The starting design was a 116-residue nanobody set against a MarR-type helix-turn-helix protein from Bacillota.

Target sequence: MAKKNAVSLISRIREEANHLLLSELHKRDVTGLAPSHGDLLWALYKFKRLTMKELAEAIYRTKPTVTVLVNKLVSLELIQKQRAAEDSRVTYITLTKKGEELQEVFQEVSDVLNEVVYGDLSSREQVQLEELLEKVLGRF

Starting nanobody: QLQLVESGGGLVQAGGSMRLSCAASGTFIIGAMGWHRQAPGKQRELVAKIADDIELYDDSVKGRFTISRDNTKNTVYLQMNSLKVEDTAVYYCAAYPKSEPSKAYWGQGTQVTVSS

Folding the sequences together gives this model.
Amino acid sequence: MAKKNAVSLISRIREEANHLLLSELHKRDVTGLAPSHGDLLWALYKFKRLTMKELAEAIYRTKPTVTVLVNKLVSLELIQKQRAAEDSRVTYITLTKKGEELQEVFQEVSDVLNEVVYGDLSSREQVQLEELLEKVLGRF
Amino acid sequence: QLQLVESGGGLVQAGGSMRLSCAASGTFIIGAMGWHRQAPGKQRELVAKIADDIELYDDSVKGRFTISRDNTKNTVYLQMNSLKVEDTAVYYCAAYPKSEPSKAYWGQGTQVTVSS
Repeated sequence: MAKKNAVSLISRIREEANHLLLSELHKRDVTGLAPSHGDLLWALYKFKRLTMKELAEAIYRTKPTVTVLVNKLVSLELIQKQRAAEDSRVTYITLTKKGEELQEVFQEVSDVLNEVVYGDLSSREQVQLEELLEKVLGRF
Repeated sequence: QLQLVESGGGLVQAGGSMRLSCAASGTFIIGAMGWHRQAPGKQRELVAKIADDIELYDDSVKGRFTISRDNTKNTVYLQMNSLKVEDTAVYYCAAYPKSEPSKAYWGQGTQVTVSS
């Protein structure tokens, strides 16, 4: 009989995952970031360049929140603002060389997290976990 | 060098559907592809963008347009359903190489005209 505690478990898993993420980054001399900074960097690793509006949409945050995140990452020299060559009125956020070099670190940290989350699950269980979570998410 | 060729535009009645395609050729490994549009007197604006399995849409097209990509052909598609007169614009394909993170490559554009 189910304990009806899935939402509590999901919340605790998220907190533990965030702590592990930051700890593994710290071991690799990456400090001063929140998990939301990681979300922003991952969006840029995938999409390459994004406006502030596109970033807000990509990471599901408000524009004021994205402004705060961007300012921090600019101060760390991980991202930069650039004008579009095709229209100088448009400003994009892109990775710096330093930010690009961190992609390997973030990939390593992601691999550690995935091993913790999935490593004791069979391939069938991994698929089932994701399918059940998506099914529940679809109820909202 | 990267060349982009759009196809599929034209005239369609409001409520109708249209599918755009864009093939990329060249020597770059492409990280992301997308579609932008420019209506008369307006700035070019994002419609949809795709990287791996992740899709990003402008609010004005969510639920009506679907972006997809065939990585084996370096081709991106835009399925446009429930078209409205305000969707009338020149649609441009864009590609973003992995090796040049700040650069976008653009196609020549294809006209989409939605009549009422």

Nothing was measured, and all structures and effects on binding were a model's predictions. Residues are numbered sequentially along each chain, without an antibody scheme.

The nanobody gathered Ala32 of CDR1 and Ala51, Ile54 and Leu56 of CDR2 around target Phe47. Its Lys49 also lay against that ring and hydrogen-bonded to the backbone of target Phe47 and Arg49, while Tyr96 of CDR3 rested on target Lys48 and Arg49. Binder Asp52, Asp58 and Lys62 formed salt bridges with target Lys46, Lys53 and Glu57, respectively. Each step mutated the parent sequence, meaning the best nanobody so far.

## Step 1: positions 49 and 54

Carrying valine in place of Lys49 and alanine in place of Ile54, the nanobody was predicted to bind far more weakly than the parent sequence. No reliable pose emerged. Both original side chains had touched target Phe47, and either loss could have contributed.

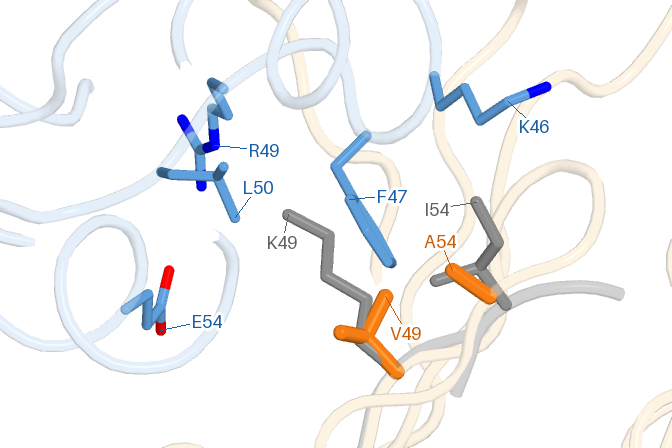
Valine 49 and alanine 54 overlaid on the earlier pose near target Lys46, Phe47 and Arg49, with old side chains gray, new ones orange and target residues blue. In every panel, a dashed line is a polar contact in that particular model; the text goes by what most predictions agree on, which may be fewer bonds.

## Step 2: position 98

The mutation was glutamate in place of Lys98, and the modelled hold on the target tightened. The CDR3 lysine had only grazed target Lys48, a like charge, whereas glutamate formed a salt bridge with it, the likely source of the gain. Glu98 was carried forward.

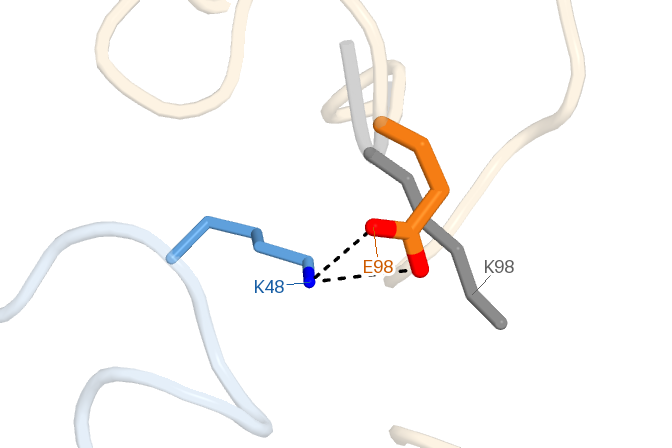
Glutamate in place of Lys98, beside target Lys48.

## Step 3: positions 49 and 98

With arginine in place of Lys49 and alanine in place of Glu98, much predicted affinity was lost. The complex could not be modelled with confidence. Arginine kept the charge but may have fitted the target backbone poorly, and alanine could not pair with target Lys48.

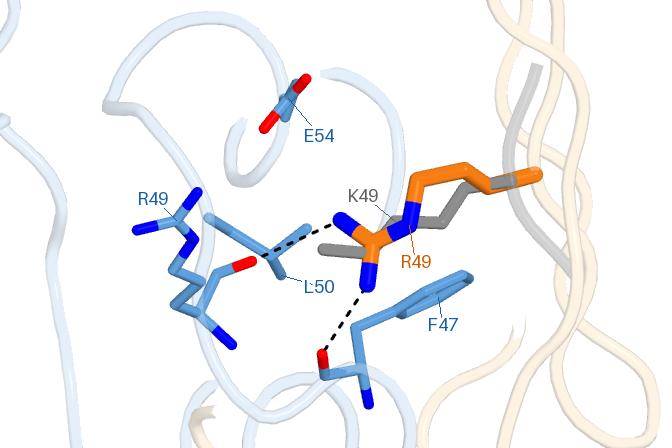
Arginine in place of Lys49, near target Phe47, Arg49 and Glu54.

## Step 4: positions 32 and 98

Bearing leucine in place of Ala32 and valine in place of Glu98, the nanobody was expected to bind about as well as the parent sequence, which was retained. Leucine still met target Phe47, but the bridge to target Lys48 disappeared. The pose shifted, and binder Lys49 exchanged its backbone bonds for a salt bridge with target Glu54. New contacts may have offset the losses.

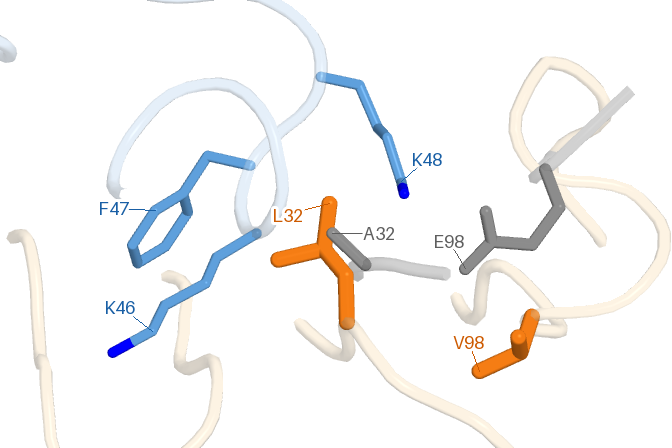
Leucine 32 and valine 98, with target Phe47 and Lys48.

## Step 5: positions 31 and 102

Aspartate in place of Gly31 and glutamate in place of Ser102 left the computed hold about the same, and neither was kept. Asp31 took over the bridge to target Lys48 from binder Glu98, apparently an even trade. Residue 102 kept its backbone hydrogen bond to target Arg49 but left target Thr94.

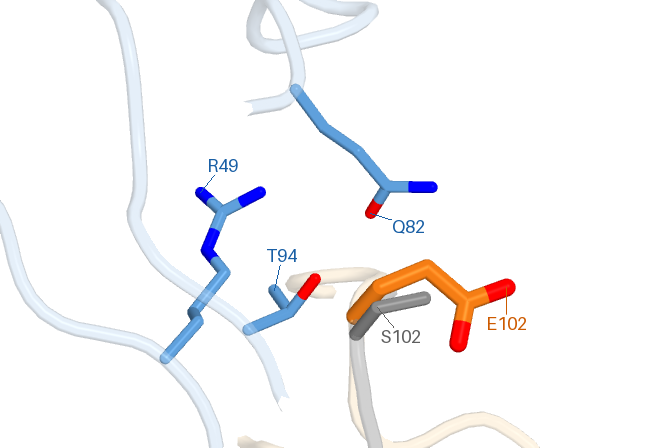
Glutamate in place of Ser102, near target Arg49 and Thr94.

## Step 6: positions 58 and 102

As a result of glycine in place of Asp58 and tyrosine in place of Ser102, predicted affinity fell. Tyrosine lay against target Lys48, Arg49 and Thr94, but the bridge to target Lys53 vanished, as did the hydrogen bonds from binder residues 49 and 102. The added packing seemingly did not repay these polar losses.

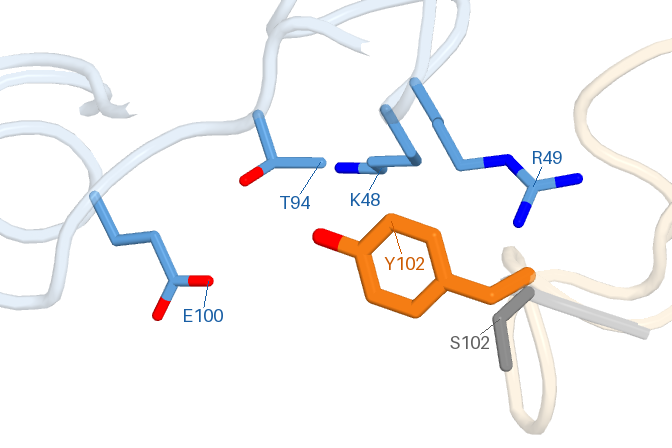
Tyrosine in place of Ser102 near target Lys48, Arg49 and Thr94, with the old binder overlaid on the new pose.

## Step 7: positions 55 and 102

Carrying valine in place of Glu55 and glycine in place of Ser102, the nanobody was predicted to bind more strongly, and both entered the parent sequence. The contacts did not explain this. Residue 55 merely brushed target Phe47 before and after, and glycine gave up the bond to target Arg49 and most contact with target Thr94.

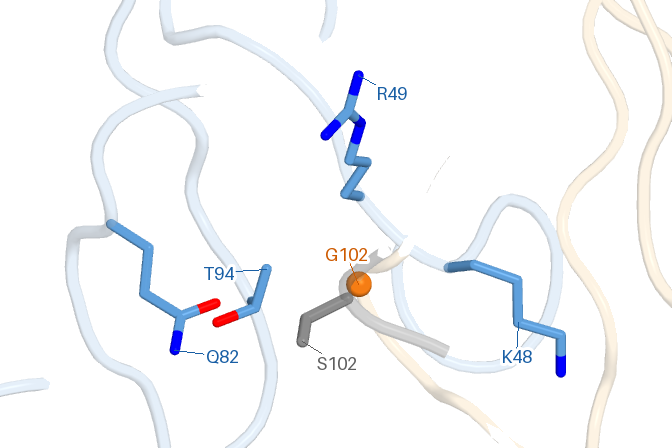
Glycine in place of Ser102, near target Lys48, Arg49 and Thr94.

## Step 8: position 49

The mutation was tyrosine in place of Lys49, and the modelled hold became far looser. No dependable pose was found. A bulky, neutral ring probably could not reproduce the bonds that lysine's flexible, amine-tipped chain made to the target backbone.

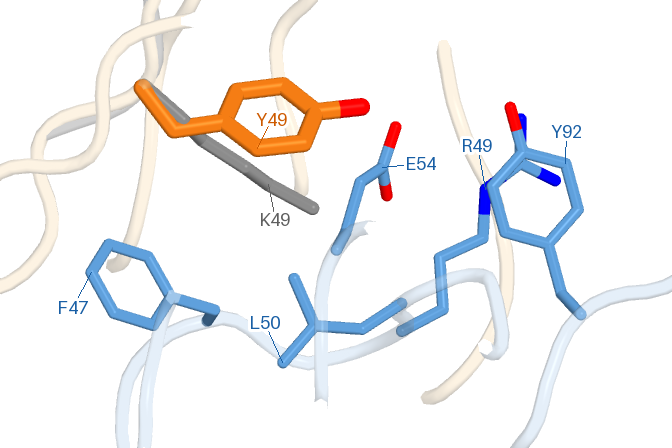
Tyrosine in place of Lys49, overlaid on the earlier pose near target Phe47 and Arg49.

## Step 9: positions 51 and 101

Aspartate in place of Ala51 and tyrosine in place of Pro101 lowered the expected affinity. Tyrosine kept proline's contact with target Glu100 and added Leu95. Aspartate, however, scarcely reached target Lys46 and Phe47, where alanine had nestled, and neighbouring binder Asp52 lost its salt bridge. A charge may have been ill suited beside the aromatic ring.

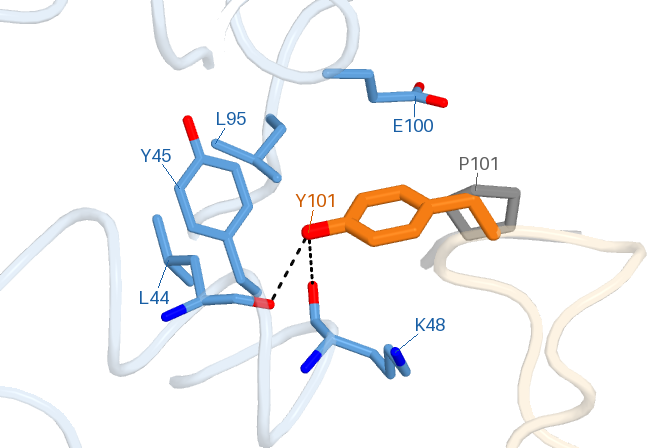
Tyrosine in place of Pro101, near target Leu95 and Glu100.

## Step 10: positions 32 and 52

With valine in place of Ala32 and tryptophan in place of Asp52, the nanobody was predicted to be a far weaker binder. Valine still touched target Phe47, but tryptophan forfeited the bridge to target Lys46 and found no lasting partner. Since position 32 had accepted leucine in step 4, the loss of Asp52 was the likelier cause.

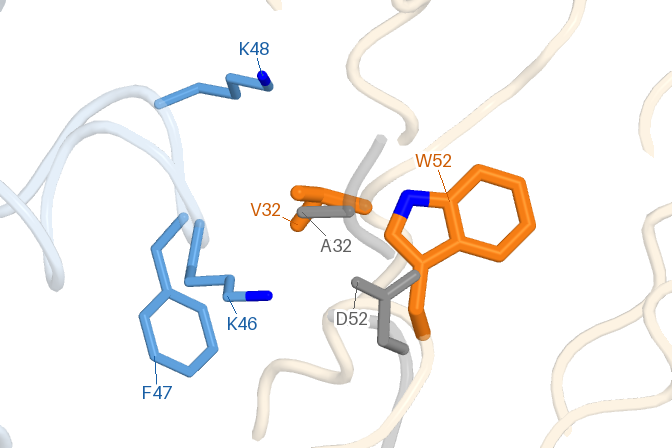
Valine 32 and tryptophan 52, with target Lys46 and Phe47.

## Step 11: position 104

Valine in place of Ala104 loosened the computed hold. It pressed on target Arg49, which alanine had hardly reached, and binder Lys62 gained a bridge to target Glu57. These apparently favourable contacts left the decline unexplained.

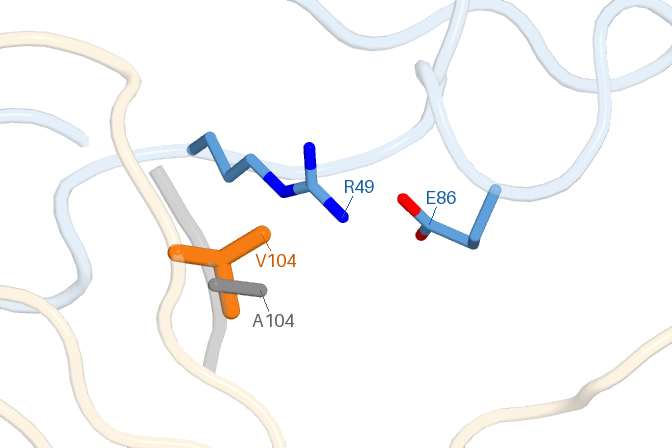
Valine in place of Ala104, near target Arg49 and Glu86.

## Step 12: position 49

As a result of valine in place of Lys49, predicted affinity dropped sharply. The nanobody adopted a different pose, with valine against target Pro64 and Thr67 instead of Phe47. This mutation alone thus sufficed for a large loss like that of step 1, suggesting that the lysine anchored the pose.

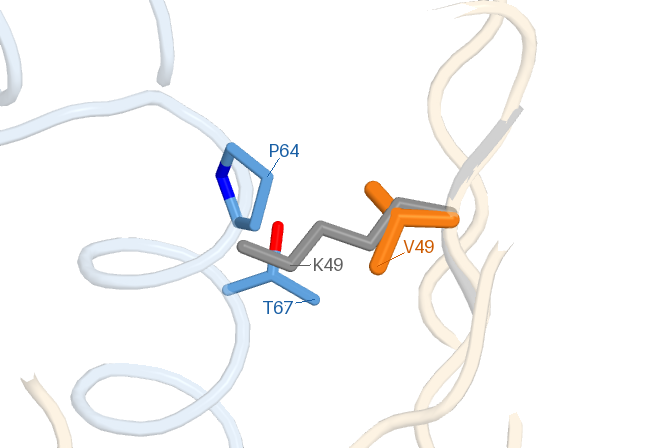
Valine in place of Lys49 near target Pro64 and Thr67, with the old binder overlaid on the new pose.

## Step 13: positions 96 and 98

Carrying phenylalanine in place of Tyr96 and tyrosine in place of Glu98, the nanobody was expected to bind far more weakly. Phenylalanine preserved the packing on target Lys48 and Arg49, while Tyr98 touched that lysine without pairing with its charge. The missing hydroxyl, the missing bridge or both could have been responsible.

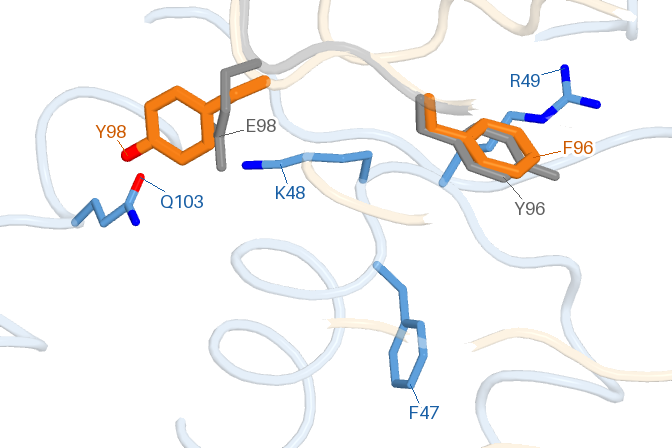
Phenylalanine 96 and tyrosine 98, with target Lys48 and Arg49.

## Step 14: positions 31 and 54

The mutations were tryptophan in place of Gly31 and glutamate in place of Ile54, and the modelled hold slackened. Tryptophan added packing on target Phe47 and Lys48, and glutamate bridged to target Lys46. Binder Asp52 lost its own bridge to that lysine, however, and Ala32 and Ala51 lost packing, so the new contacts appeared to displace existing ones.

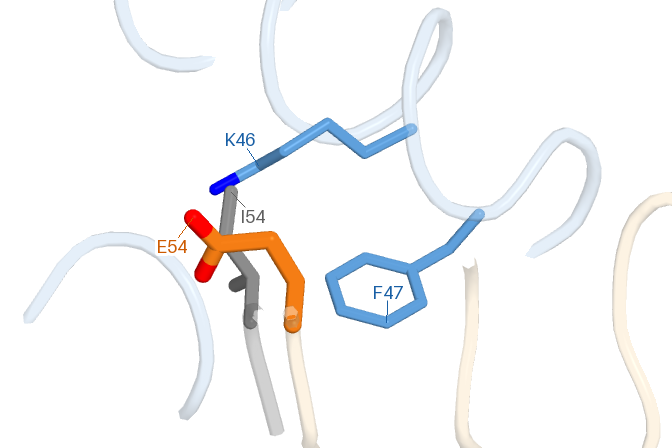
Glutamate in place of Ile54, beside target Lys46 and Phe47.

## Step 15: position 96

Valine in place of Tyr96 cost a great deal of predicted affinity. It touched target Lys48 but no longer Arg49, and binder Lys49 lost its bond to the backbone of target Phe47. The broad ring was probably needed to span both long, basic side chains.

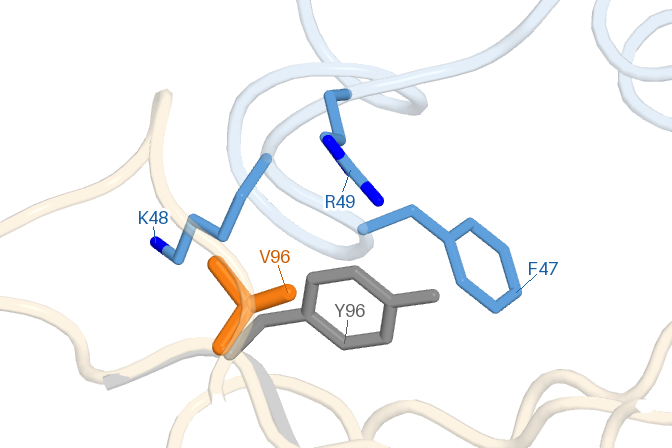
Valine in place of Tyr96, near target Phe47, Lys48 and Arg49.

## Step 16: positions 49 and 98

Bearing phenylalanine in place of Lys49 and tyrosine in place of Glu98, the nanobody was predicted to bind far less well, and its placement was uncertain. Phenylalanine's side chain could not hydrogen-bond to the target backbone, nor could tyrosine form a salt bridge with target Lys48.

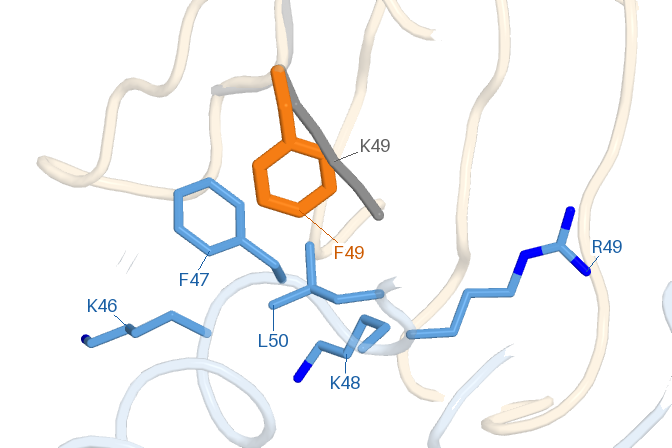
Phenylalanine in place of Lys49, overlaid on the earlier pose near target Phe47 and Arg49.

## Step 17: positions 53 and 54

The mutations were glycine in place of Asp53 and leucine in place of Ile54, and the computed hold tightened. Both were kept. Residue 53 had no stable target contact in either form, leucine stayed on target Lys46 but left Phe47, and binder Lys62 gained a bridge to target Glu57. Glycine may have relaxed the CDR2 turn, although neither mutation was tested alone.

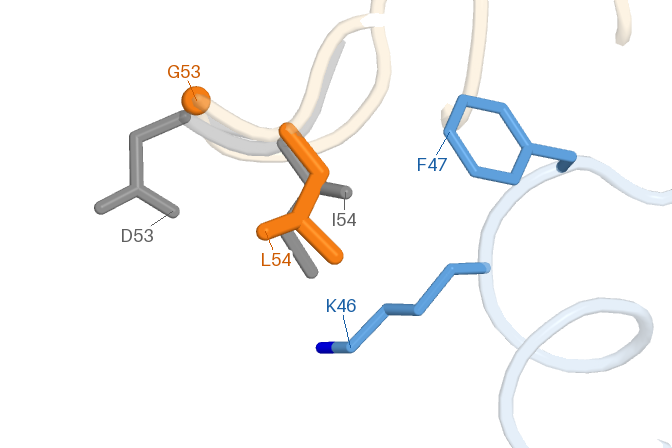
Glycine 53 and leucine 54, with target Lys46 and Phe47.

## Step 18: positions 96 and 102

With aspartate in place of Tyr96 and tyrosine in place of Gly102, predicted affinity fell steeply. Aspartate bridged to target Arg49, and the new tyrosine met target Thr94 and hydrogen-bonded to Glu100. These gains were probably outweighed by the loss of the ring at 96, binder Glu98's salt bridge and binder Lys49's bond to target Phe47.

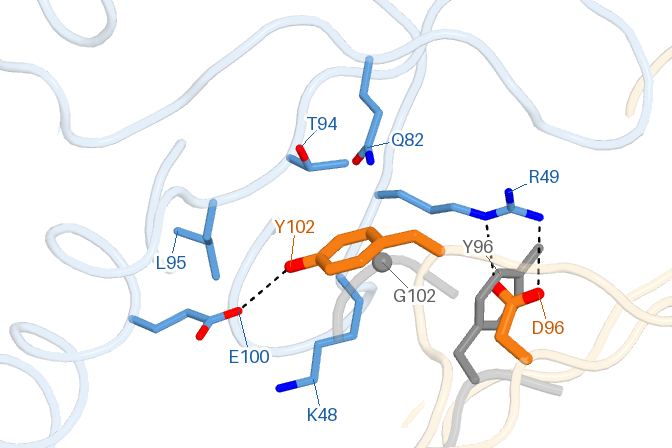
Aspartate 96 and tyrosine 102, with target Arg49, Thr94 and Glu100.

## The resulting design

The best design came from step 17 and was predicted to bind far better than the start, with a confidently modelled interface. Its mutations were Gly53, Leu54, Val55, Glu98 and Gly102.

Final nanobody: QLQLVESGGGLVQAGGSMRLSCAASGTFIIGAMGWHRQAPGKQRELVAKIADGLVLYDDSVKGRFTISRDNTKNTVYLQMNSLKVEDTAVYYCAAYPESEPGKAYWGQGTQVTVSS

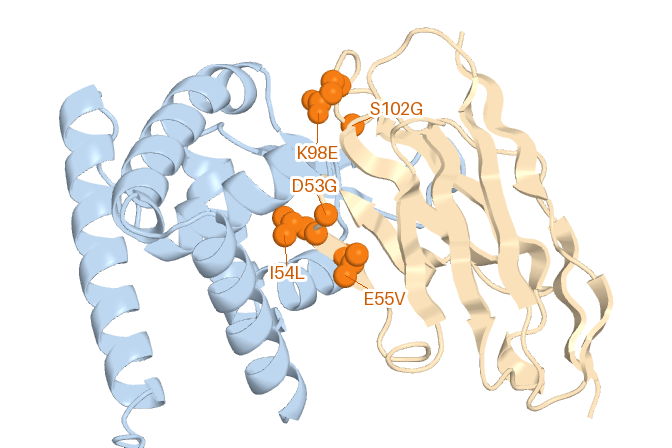
The whole final complex, with the target pale blue, the binder pale orange and side chains that differ from the start as orange spheres.

The predictions favoured a binder built around the target stretch from Lys46 to Arg49. Binder position 49 called for lysine, able to reach the target backbone, and every variant replacing it fared far worse. The same held for Tyr96, which covered target Lys48 and Arg49. Around these, the preferred designs set nonpolar side chains at 32, 51 and 56 against target Phe47 and an aliphatic one at 54 against target Lys46. Acids at 52, 58 and 98 faced target Lys46, Lys53 and Lys48, and lysine at 62 faced target Glu57.

Glycine at 53 and 102 accompanied predicted gains, though only in paired mutations. Variants with large aromatics at 31, 52, 98, 101 or 102, or acids at 51 or 54, fared worse, with the same caveat, and valine at 104 did so alone. On the whole, the predictions favoured preserving the central contacts and matching the target's charges over adding bulk.